Designing an antibody against a WYL domain-containing protein

This site on a WYL domain-containing protein from Chryseosolibacter poses a mixed chemical problem. A loop offers methionine and tryptophan side chains among polar backbone groups, while nearby strands carry arginines. A binder must cover nonpolar surface without stranding polar groups away from water.

The target sequence is: MQDTVERSRSLISVLELKRLLVDLKDKRPDICLRYRLLGEMWGVNFMRVIHITEKGALMNDEQNNRLVNLTDLSSVMQFEIDAPFQGFQPHFHYHVKPMTDFKQF

The starting antibody Fv is: VH: QVQLVQSGAEVKKPGSSVKVSCKASGYTFDDDYINWVRQAPGQGLEWMGWIYPLLDKTYYNPKFKGRVTITADKSTSTAYMELSSLRSEDTAVYYCARPQPDSPTRYWGQGTTVTVSS VL: DIVMTQSPDSLAVSLGERATINCRSSQSLLSSSGINALEWYQQKPGQPPKLLIYKASDRASGVPDRFSGSGSGTDFTLTISSLQAEDVAVYYCFHGKKSPYTFGGGTKVEIK

A model of the two together, with the target as the first chain:
């Protein structure tokens, strides 16, 4: 039962992250995402995806009930979600590739 | 049990270099920052830089620009900090440190004393 | 660079009494994500620093309830509500908002 994910399988492209955010917004807006930006020591609160922008997303801080602008997905170092979705495990730290050209659809 | 074990104390001459190691165990090495912090005798803490080993990305305190190099060897789970052109004011205890996001805390190495004297 | 200014430099407090340490940053530590990137560290002689508080007000794992952090933006406070003998240490504030990260100058807490 325990899924021991190797580091190589936890590495996600920026394009995959954007697709995840689009799908969360459209299909499962109840699932929240917590992320850490490169250069920050700690992650944000769990955020609900409100709107997808050109390079990022508008998020709602569910703990403080306020809108937060994730201005550029390429600045995301790692993330986790709070429920299973599309093969992503909840509360598992996924790492984001810098400047990825990985296309996935 | 997470541990960060640093290399032993060093005595160096001015103008030389020192390379301090920080070996991680009990933990996935490359999925978070390794920070380097120093403390001169009787002084406060000074951040030197970090490496994010998964992406081999570094950031340095500009105060040390050109003198400090931080590297990581993922195969041995070891981070390194090299400080060149040593001066007497570089005499300090050097620490490595790593956050633990799941159980919010930070793990620290035991410290490495570097003494720079002529 | 963001400058971190602590006050006082030293503080003598009777056992069981409140100790209050202040930290001011030269720029706001409130990120666009609503996080105050402010931490408090305790350091005893001959030991590495120990994380007490992160995100300005959250206690790190295993830190006693008598330690609390407050403040936002540029003005922050560490409070030890009832000082214990084991709390004699130097306390540092630290920002992790953006490189380069910096520590405050430290506050030495002693038993009066």
């Amino acid at each position: 039962m325990q899924d021991t994910v190797e580091r190589s399988r936890s590495l996600i492209s920026v394009l995959e992250l954007k697709r995840l955010l689009v799908d969360l917004k459209d299909k499962r807006p109840d699932i929240c995402l917590r992320y850490r930006l490169l250069g920050e020591m700690w992650g944000v609160n769990f955020m609900r995806v409100i709107h997808i922008t050109e390079k990022g997303a508008l998020m709602n801080d569910e703990q403080n009930n306020r809108l937060v602008n994730l201005t550029d997905l390429s600045s995301v170092m790692q993330f986790e979600i709070d429920a299973p979705f599309q093969g992503f495990q909840p509360h598992f730290h996924y790492h984001v590739k810098p400047m990825t050209d990985f296309k996935q659809f | 049990q997470v541990q960060l074990v640093q290399s032993g104390a060093e005595v160096k001459k001015p103008g030389s270099s020192v390379k301090v190691s920080c070996k991680a165990s009990g933990y996935t090495f490359d999925d978070d920052y390794i920070n380097w912090v120093r403390q001169a005798p009787g002084q406060g803490l000074e951040w030197m830089g970090w490496i994010y080993p998964l992406l081999d990305k570094t950031y340095y305190n500009p105060k040390f620009k050109g003198r400090v190099t931080i590297t990581a060897d993922k195969s041995t789970s070891t981070a390194y900090m090299e400080l060149s052109s040593l001066r007497s004011e570089d005499t300090a205890v050097y620490y490595c440190a790593r956050p633990q996001p799941d159980s919010p805390t930070r793990y620290w190495g035991q410290g490495t004393t570097v003494t720079v004297s002529s | 660079d963001i400058v971190m200014t602590q006050s006082p430099d030293s503080l003598a407090v009777s056992l069981g009494e409140r100790a209050t340490i202040n930290c001011r940053s030269s720029q706001s530590l409130l990120s666009s994500s609503g996080i105050n990137a402010l931490e408090w560290y305790q350091q005893k002689p001959g030991q590495p620093p120990k994380l007490l508080i992160y995100k300005a007000s959250d206690r790190a794992s295993g830190v006693p309830d008598r330690f609390s952090g407050s403040g936002s933006g540029t003005d922050f406070t560490l409070t030890i509500s009832s000082l214990q003998a084991e709390d004699v240490a130097v306390y540092y504030c630290f920002h992790g908002k953006k490189s380069p990260y910096t520590f405050g100058g430290g506050t030495k807490v002693e038993i009066k």

All structures and binding effects described here are computed, not measured. Numbering is sequential along each chain. Antibody residues are marked heavy or light, and all others belong to the target. Each design is compared with the parent sequence, the best so far, and its mutations carry forward only where stated.

The first design changes heavy Asp31 to Leu and heavy Tyr33 to Ser. The aspartate rests against target His95, while the tyrosine touches Met41 and Met77 and hydrogen-bonds to the backbone of Gly39 and Glu40. The pair is predicted to impair binding severely. No reliable pose emerges, so the missing aromatic ring is only a possible cause.

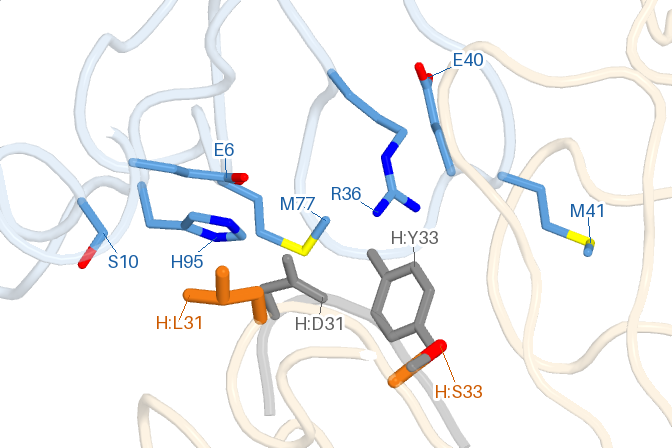
Heavy Asp31 to Leu and Tyr33 to Ser, with old side chains gray, new ones orange, and target residues including Met41 and His95 blue. Each close-up shows one of several predicted models, with close polar atoms joined by dashes; the text counts only contacts that most of the models share.

Heavy Leu54 to Tyr is paired with light Lys55 to Phe. The leucine contacts His95, and the lysine lies against Trp42 while bonding to the Gly43 backbone. This design underperforms greatly in silico. The larger rings may not fit, but there is no dependable structure to check.

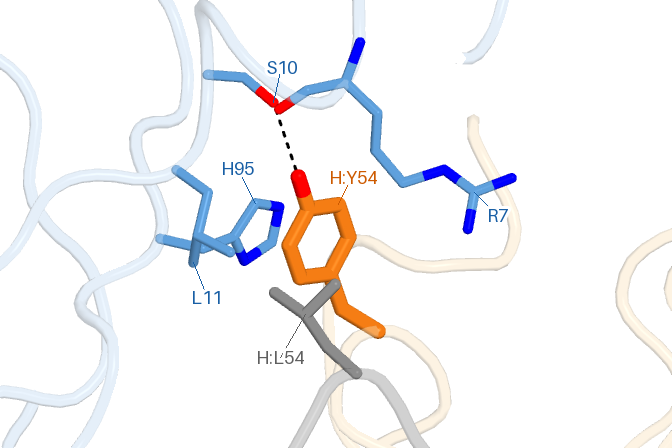
Heavy Leu54 to Tyr near target Arg7, Leu11 and His95.

In heavy CDR3, Pro99 to Met and Gln100 to Lys replace residues that graze Trp42 and, for the proline, Arg36. The design outperforms in silico and becomes the parent sequence. Both new residues only brush Met41, but the pose shifts: heavy Asp31 takes over the Arg36 salt bridge from heavy Asp32 and bonds to His95, and heavy Tyr33 bonds to Arg36. The benefit therefore seems indirect.

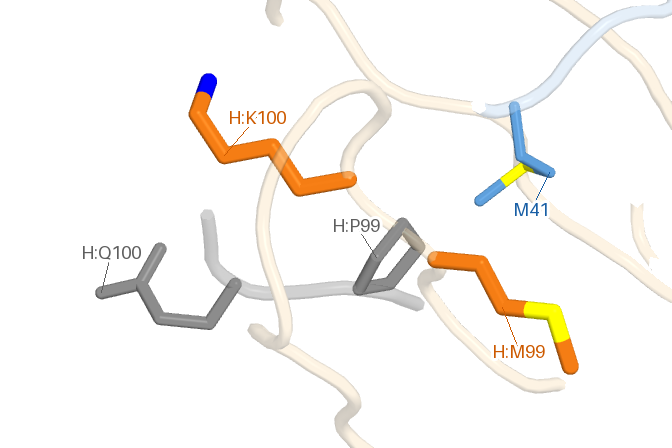
Heavy Pro99 to Met and Gln100 to Lys beside target Met41, with the old binder overlaid on the new pose.

Next come heavy Asp102 to Gly and light Tyr101 to Phe. The aspartate forms salt bridges with Arg34 and Arg36 and bonds to the Met41 and Gly43 backbone; the tyrosine bonds to the Gly39 backbone. Together the mutations are predicted to impair binding. Glycine keeps only the Met41 bond, and phenylalanine touches Gly39 and Met41 without bonding. Lost polar pairing is the likely cost.

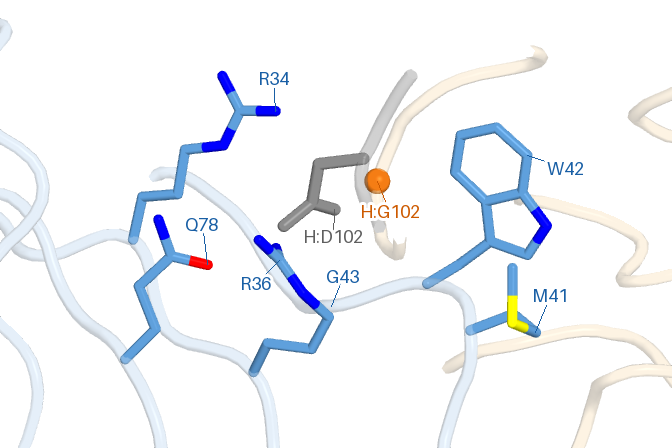
Heavy Asp102 to Gly with target Arg34, Arg36 and Met41.

Light Ser31 to Asn alters a residue with no stable contact, and light Gly96 to Pro one that bonds to Met41, backbone to backbone. The result outperforms in silico, and both mutations are kept. Asparagine reaches Val44 and bonds to the Gly43 backbone, while proline retains the Met41 bond and adds nonpolar contact. Either could secure the target loop.

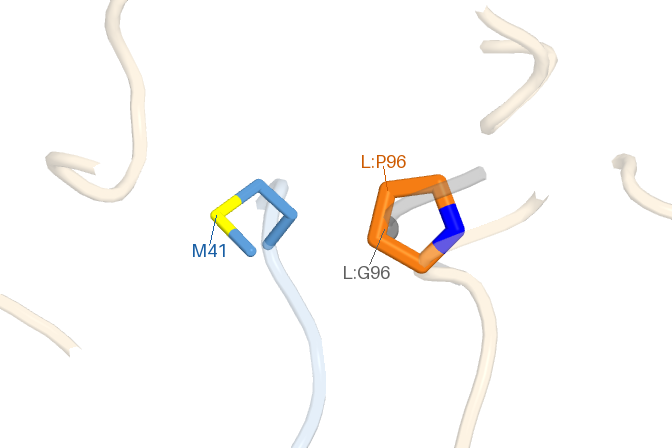
Light Gly96 to Pro beside target Met41.

Light Ile35 to Thr and light Ser99 to Leu change a Trp42 contact and a residue that skims Gly39. Predicted binding is essentially unchanged. Threonine, also branched, still meets Trp42, and leucine settles against Gly39. That gain may offset lost polar contacts from heavy Asp31 and heavy Tyr33.

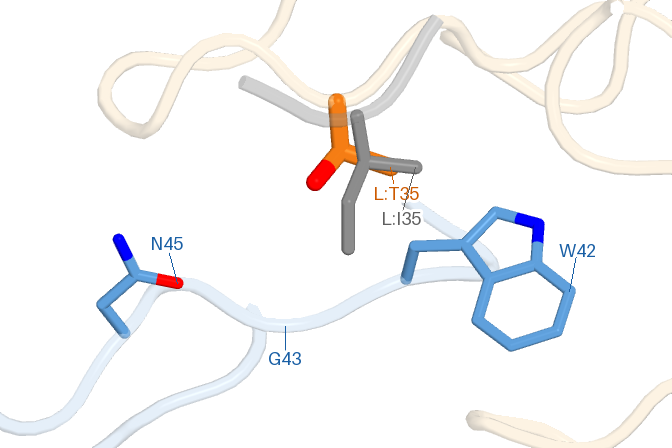
Light Ile35 to Thr near target Trp42, Gly43 and Asn45.

Another design combines heavy Leu54 to Thr, at the His95 contact, with heavy Asp102 to Leu, at the salt bridges to Arg34 and Arg36. It underperforms in silico. Threonine lets go of His95, and the new leucine lies against Arg36 and Trp42. Like glycine, it cannot balance the arginines, which suggests that packing is no substitute for charge here.

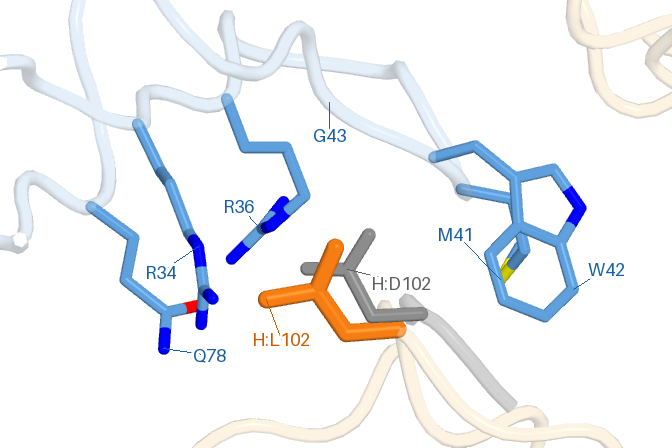
Heavy Asp102 to Leu with target Arg34, Arg36 and Trp42.

Heavy Ser103 to Asn and light Ile35 to Tyr both border Trp42, which the serine grazes and the isoleucine presses against. They are predicted to impair binding greatly. Asparagine remains marginal. Tyrosine adds a bond to the Trp42 backbone, but light Asn31 loses its Gly43 bond and heavy Arg106 leaves Met41, so the bulky ring may displace its neighbors.

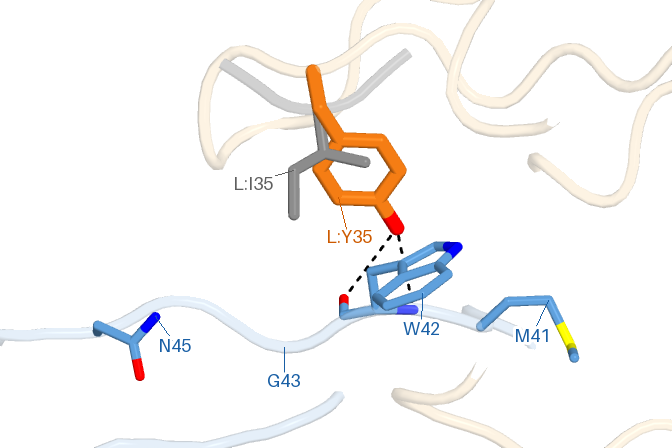
Light Ile35 to Tyr near target Met41, Trp42 and Gly43.

Light Tyr54 to Asp, in the framework, and light Lys55 to Asn replace side chains that lie against Trp42. In silico, the design underperforms by a wide margin, and its pose is uncertain. Short polar groups probably cover an indole less well than an aromatic ring and lysine's long hydrocarbon stem do.

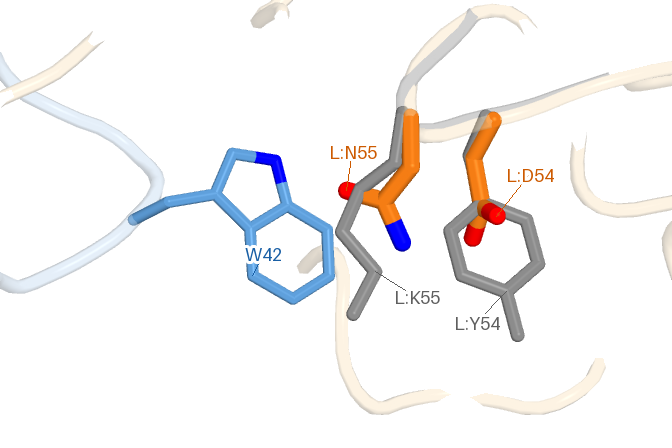
Light Tyr54 to Asp and Lys55 to Asn beside target Trp42, overlaid on the parent pose.

Heavy Phe29 to Leu changes a residue without a lasting target contact, and heavy Lys100 to Ile one that only brushes Met41. The design roughly matches the parent sequence in silico. The replacements are just as peripheral, which probably explains the tolerance.

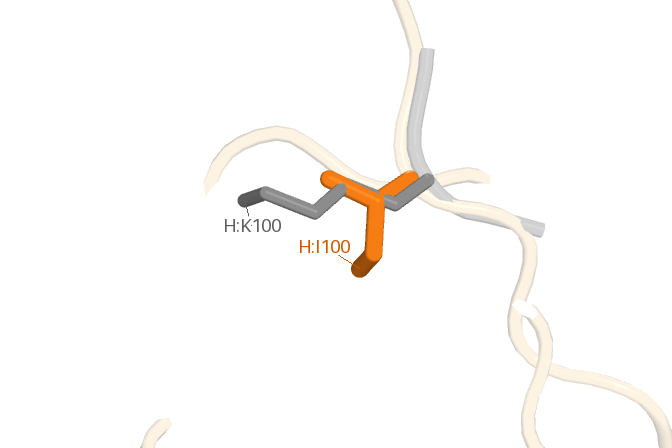
Heavy Lys100 to Ile, with no target residue near enough to draw.

A broader design makes heavy Asp31 to Glu, heavy Arg106 to Lys, light Ala37 to Val and light Lys98 to Thr. The aspartate pairs with Arg36 and His95, the arginine touches Met41, and the alanine and lysine skim Trp42 and Gly39 respectively. The set is predicted to impair binding. Valine gains contact with Trp42 and threonine stays marginal, but glutamate loses the polar bonds and the new lysine misses Met41. Conserving charge apparently does not conserve fit.

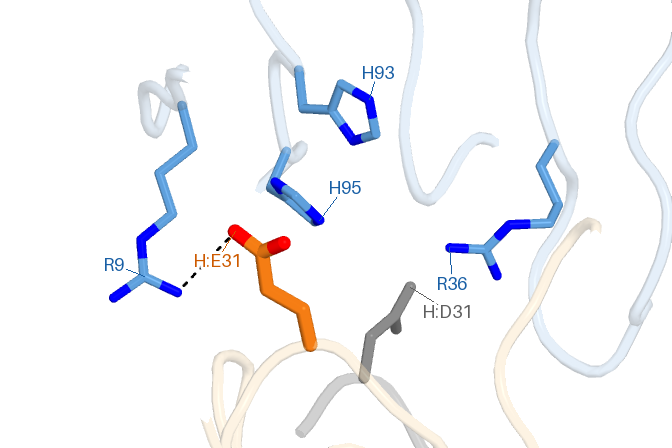
Heavy Asp31 to Glu with target Arg9, Arg36 and His95.

Heavy Asp56 to Glu, which has no regular partner, accompanies light Pro96 to Thr, at the Met41 contact. Predicted binding stays about level. Glutamate remains unengaged, and threonine touches Met41 without the backbone bond, suggesting that compact packing suffices here.

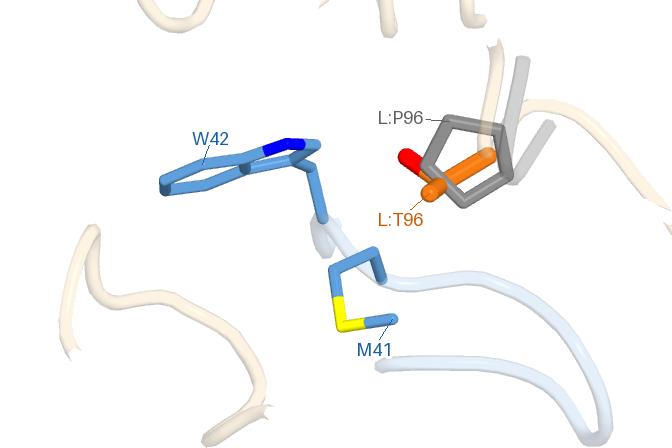
Light Pro96 to Thr beside target Met41 and Trp42.

Heavy Tyr59 to Leu is combined with light Ser33 to Asn, light Ile35 to Ala and light Lys55 to Phe. The tyrosine has no stable contact, the serine meets Val44 and Asn45, and the other two flank Trp42. This design underperforms sharply in silico. Asparagine adds bonds to Asp61 and Asn64 and phenylalanine still meets Trp42, but alanine falls short of it, and heavy Tyr33 and heavy Trp50 leave Gly39. Losses along the loop seem to outweigh the added bonds.

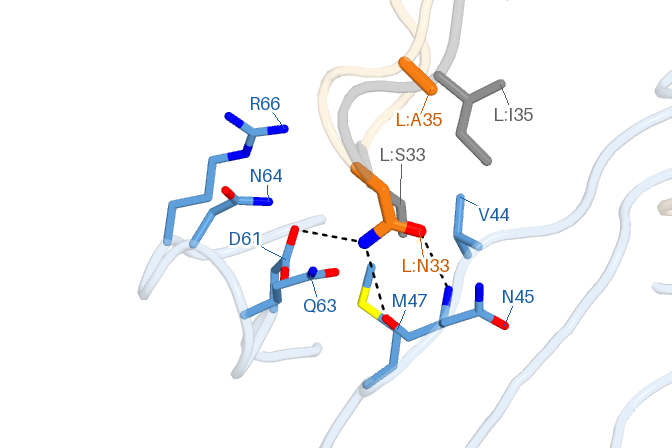
Light Ser33 to Asn and Ile35 to Ala near target Val44, Asn45, Asp61 and Asn64.

Heavy Tyr33 to Phe and heavy Pro101 to Tyr alter residues that both contact Arg36 and Met41; the original tyrosine also bonds to the Gly39 and Glu40 backbone. The pair is predicted to impair binding. Both new rings lie against Arg36 and leave Met41, while heavy Asp31 and heavy Asp102 lose their Arg36 salt bridges. Crowding around that arginine is a plausible cause.

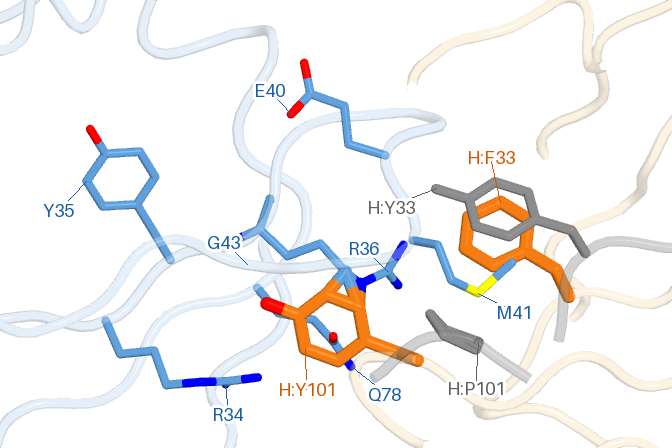
Heavy Tyr33 to Phe and Pro101 to Tyr with target Arg36, Met41 and Gln78.

Heavy Tyr33 to His revisits that hydrogen-bonding ring, alongside light Asn31 to Met at the contact with Gly43 and Val44. The design underperforms markedly in silico. Histidine only skims Arg36 and Met77, and methionine, whose side chain cannot donate a hydrogen bond, makes glancing contacts. Both chains probably lose purchase on the loop.

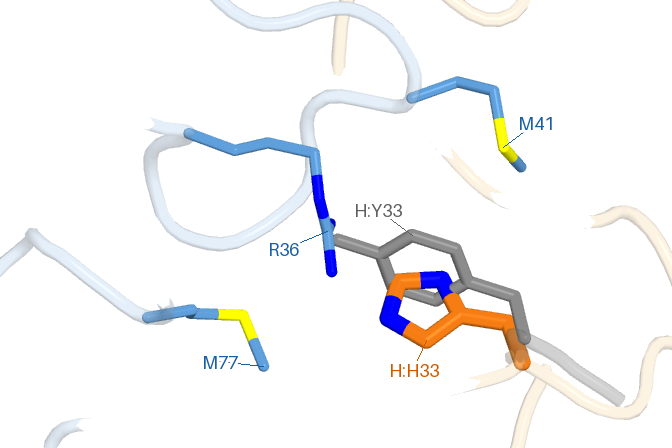
Heavy Tyr33 to His near target Arg36, Met41 and Met77, with the old binder overlaid on the new pose.

Heavy Lys57 to Leu changes a Leu38 contact, and heavy Pro104 to Lys a residue at the edge of Trp42. These mutations are predicted to impair binding severely. No trustworthy pose is available to explain why, although removing proline might reshape heavy CDR3.

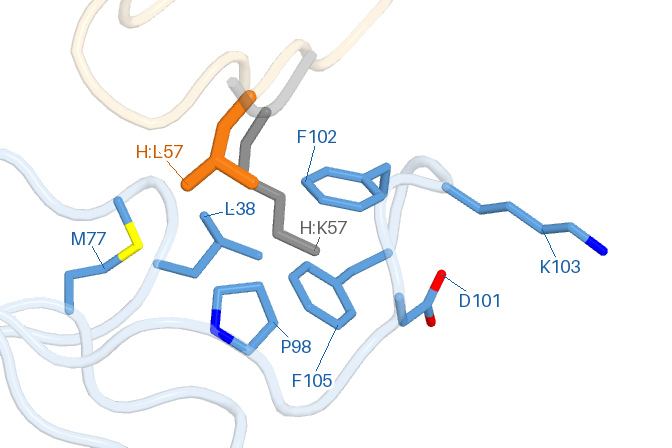
Heavy Lys57 to Leu near target Leu38, Met77 and Pro98, overlaid on the parent pose.

Heavy Arg106 to Val, at Met41, comes with light Ser32 to Ala, at Arg66 and Val68. The design underperforms in silico. Alanine preserves serine's contacts, whereas valine loses Met41, as lysine did earlier. The missing arginine is thus the likelier cause.

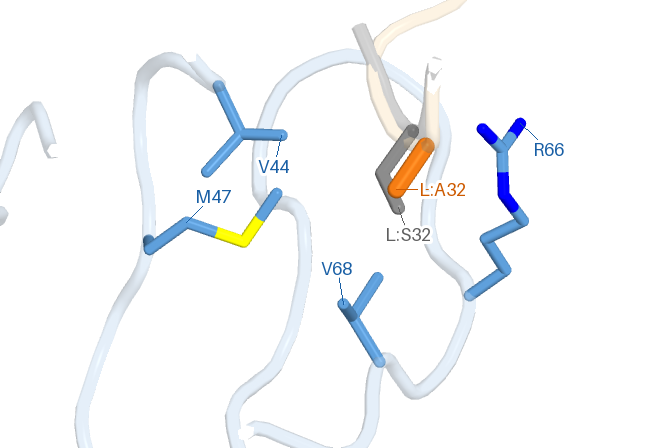
Light Ser32 to Ala with target Val44, Arg66 and Val68.

Heavy Tyr33 to Phe returns with heavy Leu54 to Val, heavy Tyr59 to His and light Lys97 to Tyr. In the parent sequence, the first bonds to Arg36 and the loop backbone, the second touches His95, the third is unengaged, and the fourth forms a salt bridge with Glu40. The combination is predicted to improve binding and is kept. Phenylalanine nestles against Gly39, Met41 and Met77, valine retains His95, histidine stays free, and the new tyrosine lies against Glu40. Light Ser33 gains bonds to Asp61 and Asn64, although heavy Asp31 loses its polar contacts. No single mutation can be credited, but the hydroxyl of heavy Tyr33 appears dispensable in this setting.

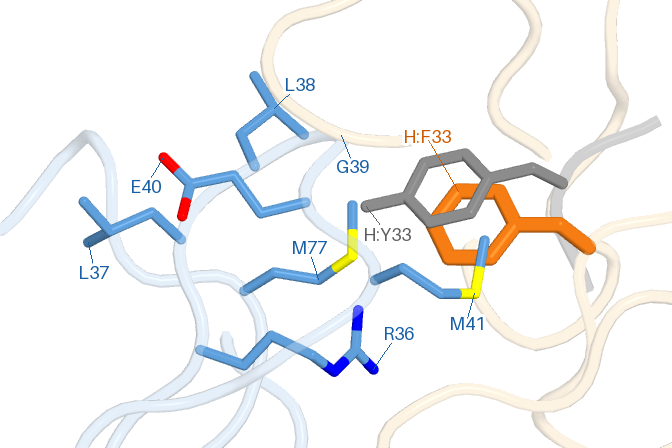
Heavy Tyr33 to Phe among target Arg36, Gly39, Met41 and Met77.

This design is the best overall, with a confidently modelled interface, and it far outperforms the starting antibody in silico. It carries heavy Phe33, Val54, His59, Met99 and Lys100, and light Asn31, Pro96 and Tyr97.

Its sequence is: VH: QVQLVQSGAEVKKPGSSVKVSCKASGYTFDDDFINWVRQAPGQGLEWMGWIYPVLDKTHYNPKFKGRVTITADKSTSTAYMELSSLRSEDTAVYYCARMKPDSPTRYWGQGTTVTVSS VL: DIVMTQSPDSLAVSLGERATINCRSSQSLLNSSGINALEWYQQKPGQPPKLLIYKASDRASGVPDRFSGSGSGTDFTLTISSLQAEDVAVYYCFHPYKSPYTFGGGTKVEIK

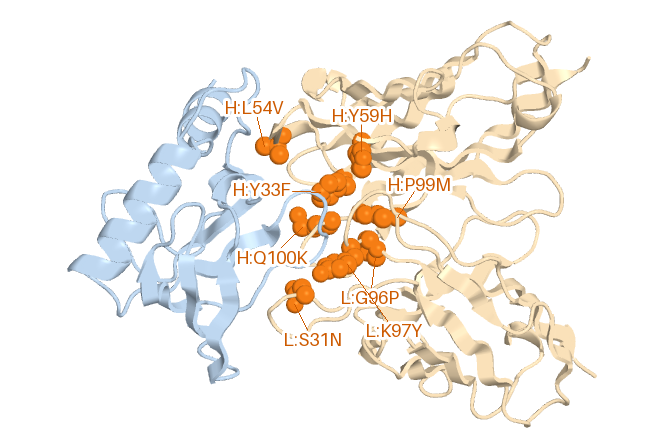
The final complex, with the target pale blue, the binder pale orange, and side chains that differ from the start as orange spheres.

The predictions favor a binder that encloses the target loop from Gly39 to Val44, although mutations made in groups leave each position's role an inference. Met41 is best surrounded by a six-membered aromatic ring at heavy 33, heavy Met99, heavy Pro101, heavy Arg106, light Tyr101 and a compact residue at light 96. Trp42 favors light Tyr54, light Lys55 and a medium, branched side chain at light 35. Among polar contacts, the models favor heavy Asp102 against Arg34 and Arg36, and light Asn31 against the Gly43 backbone, whereas the heavy Asp31 salt bridge can be spared. They argue against an uncharged heavy 102, serine or histidine at heavy 33, a bulky heavy 101, a shorter heavy 106, a very small or large light 35, and short polar replacements at light 54 and 55.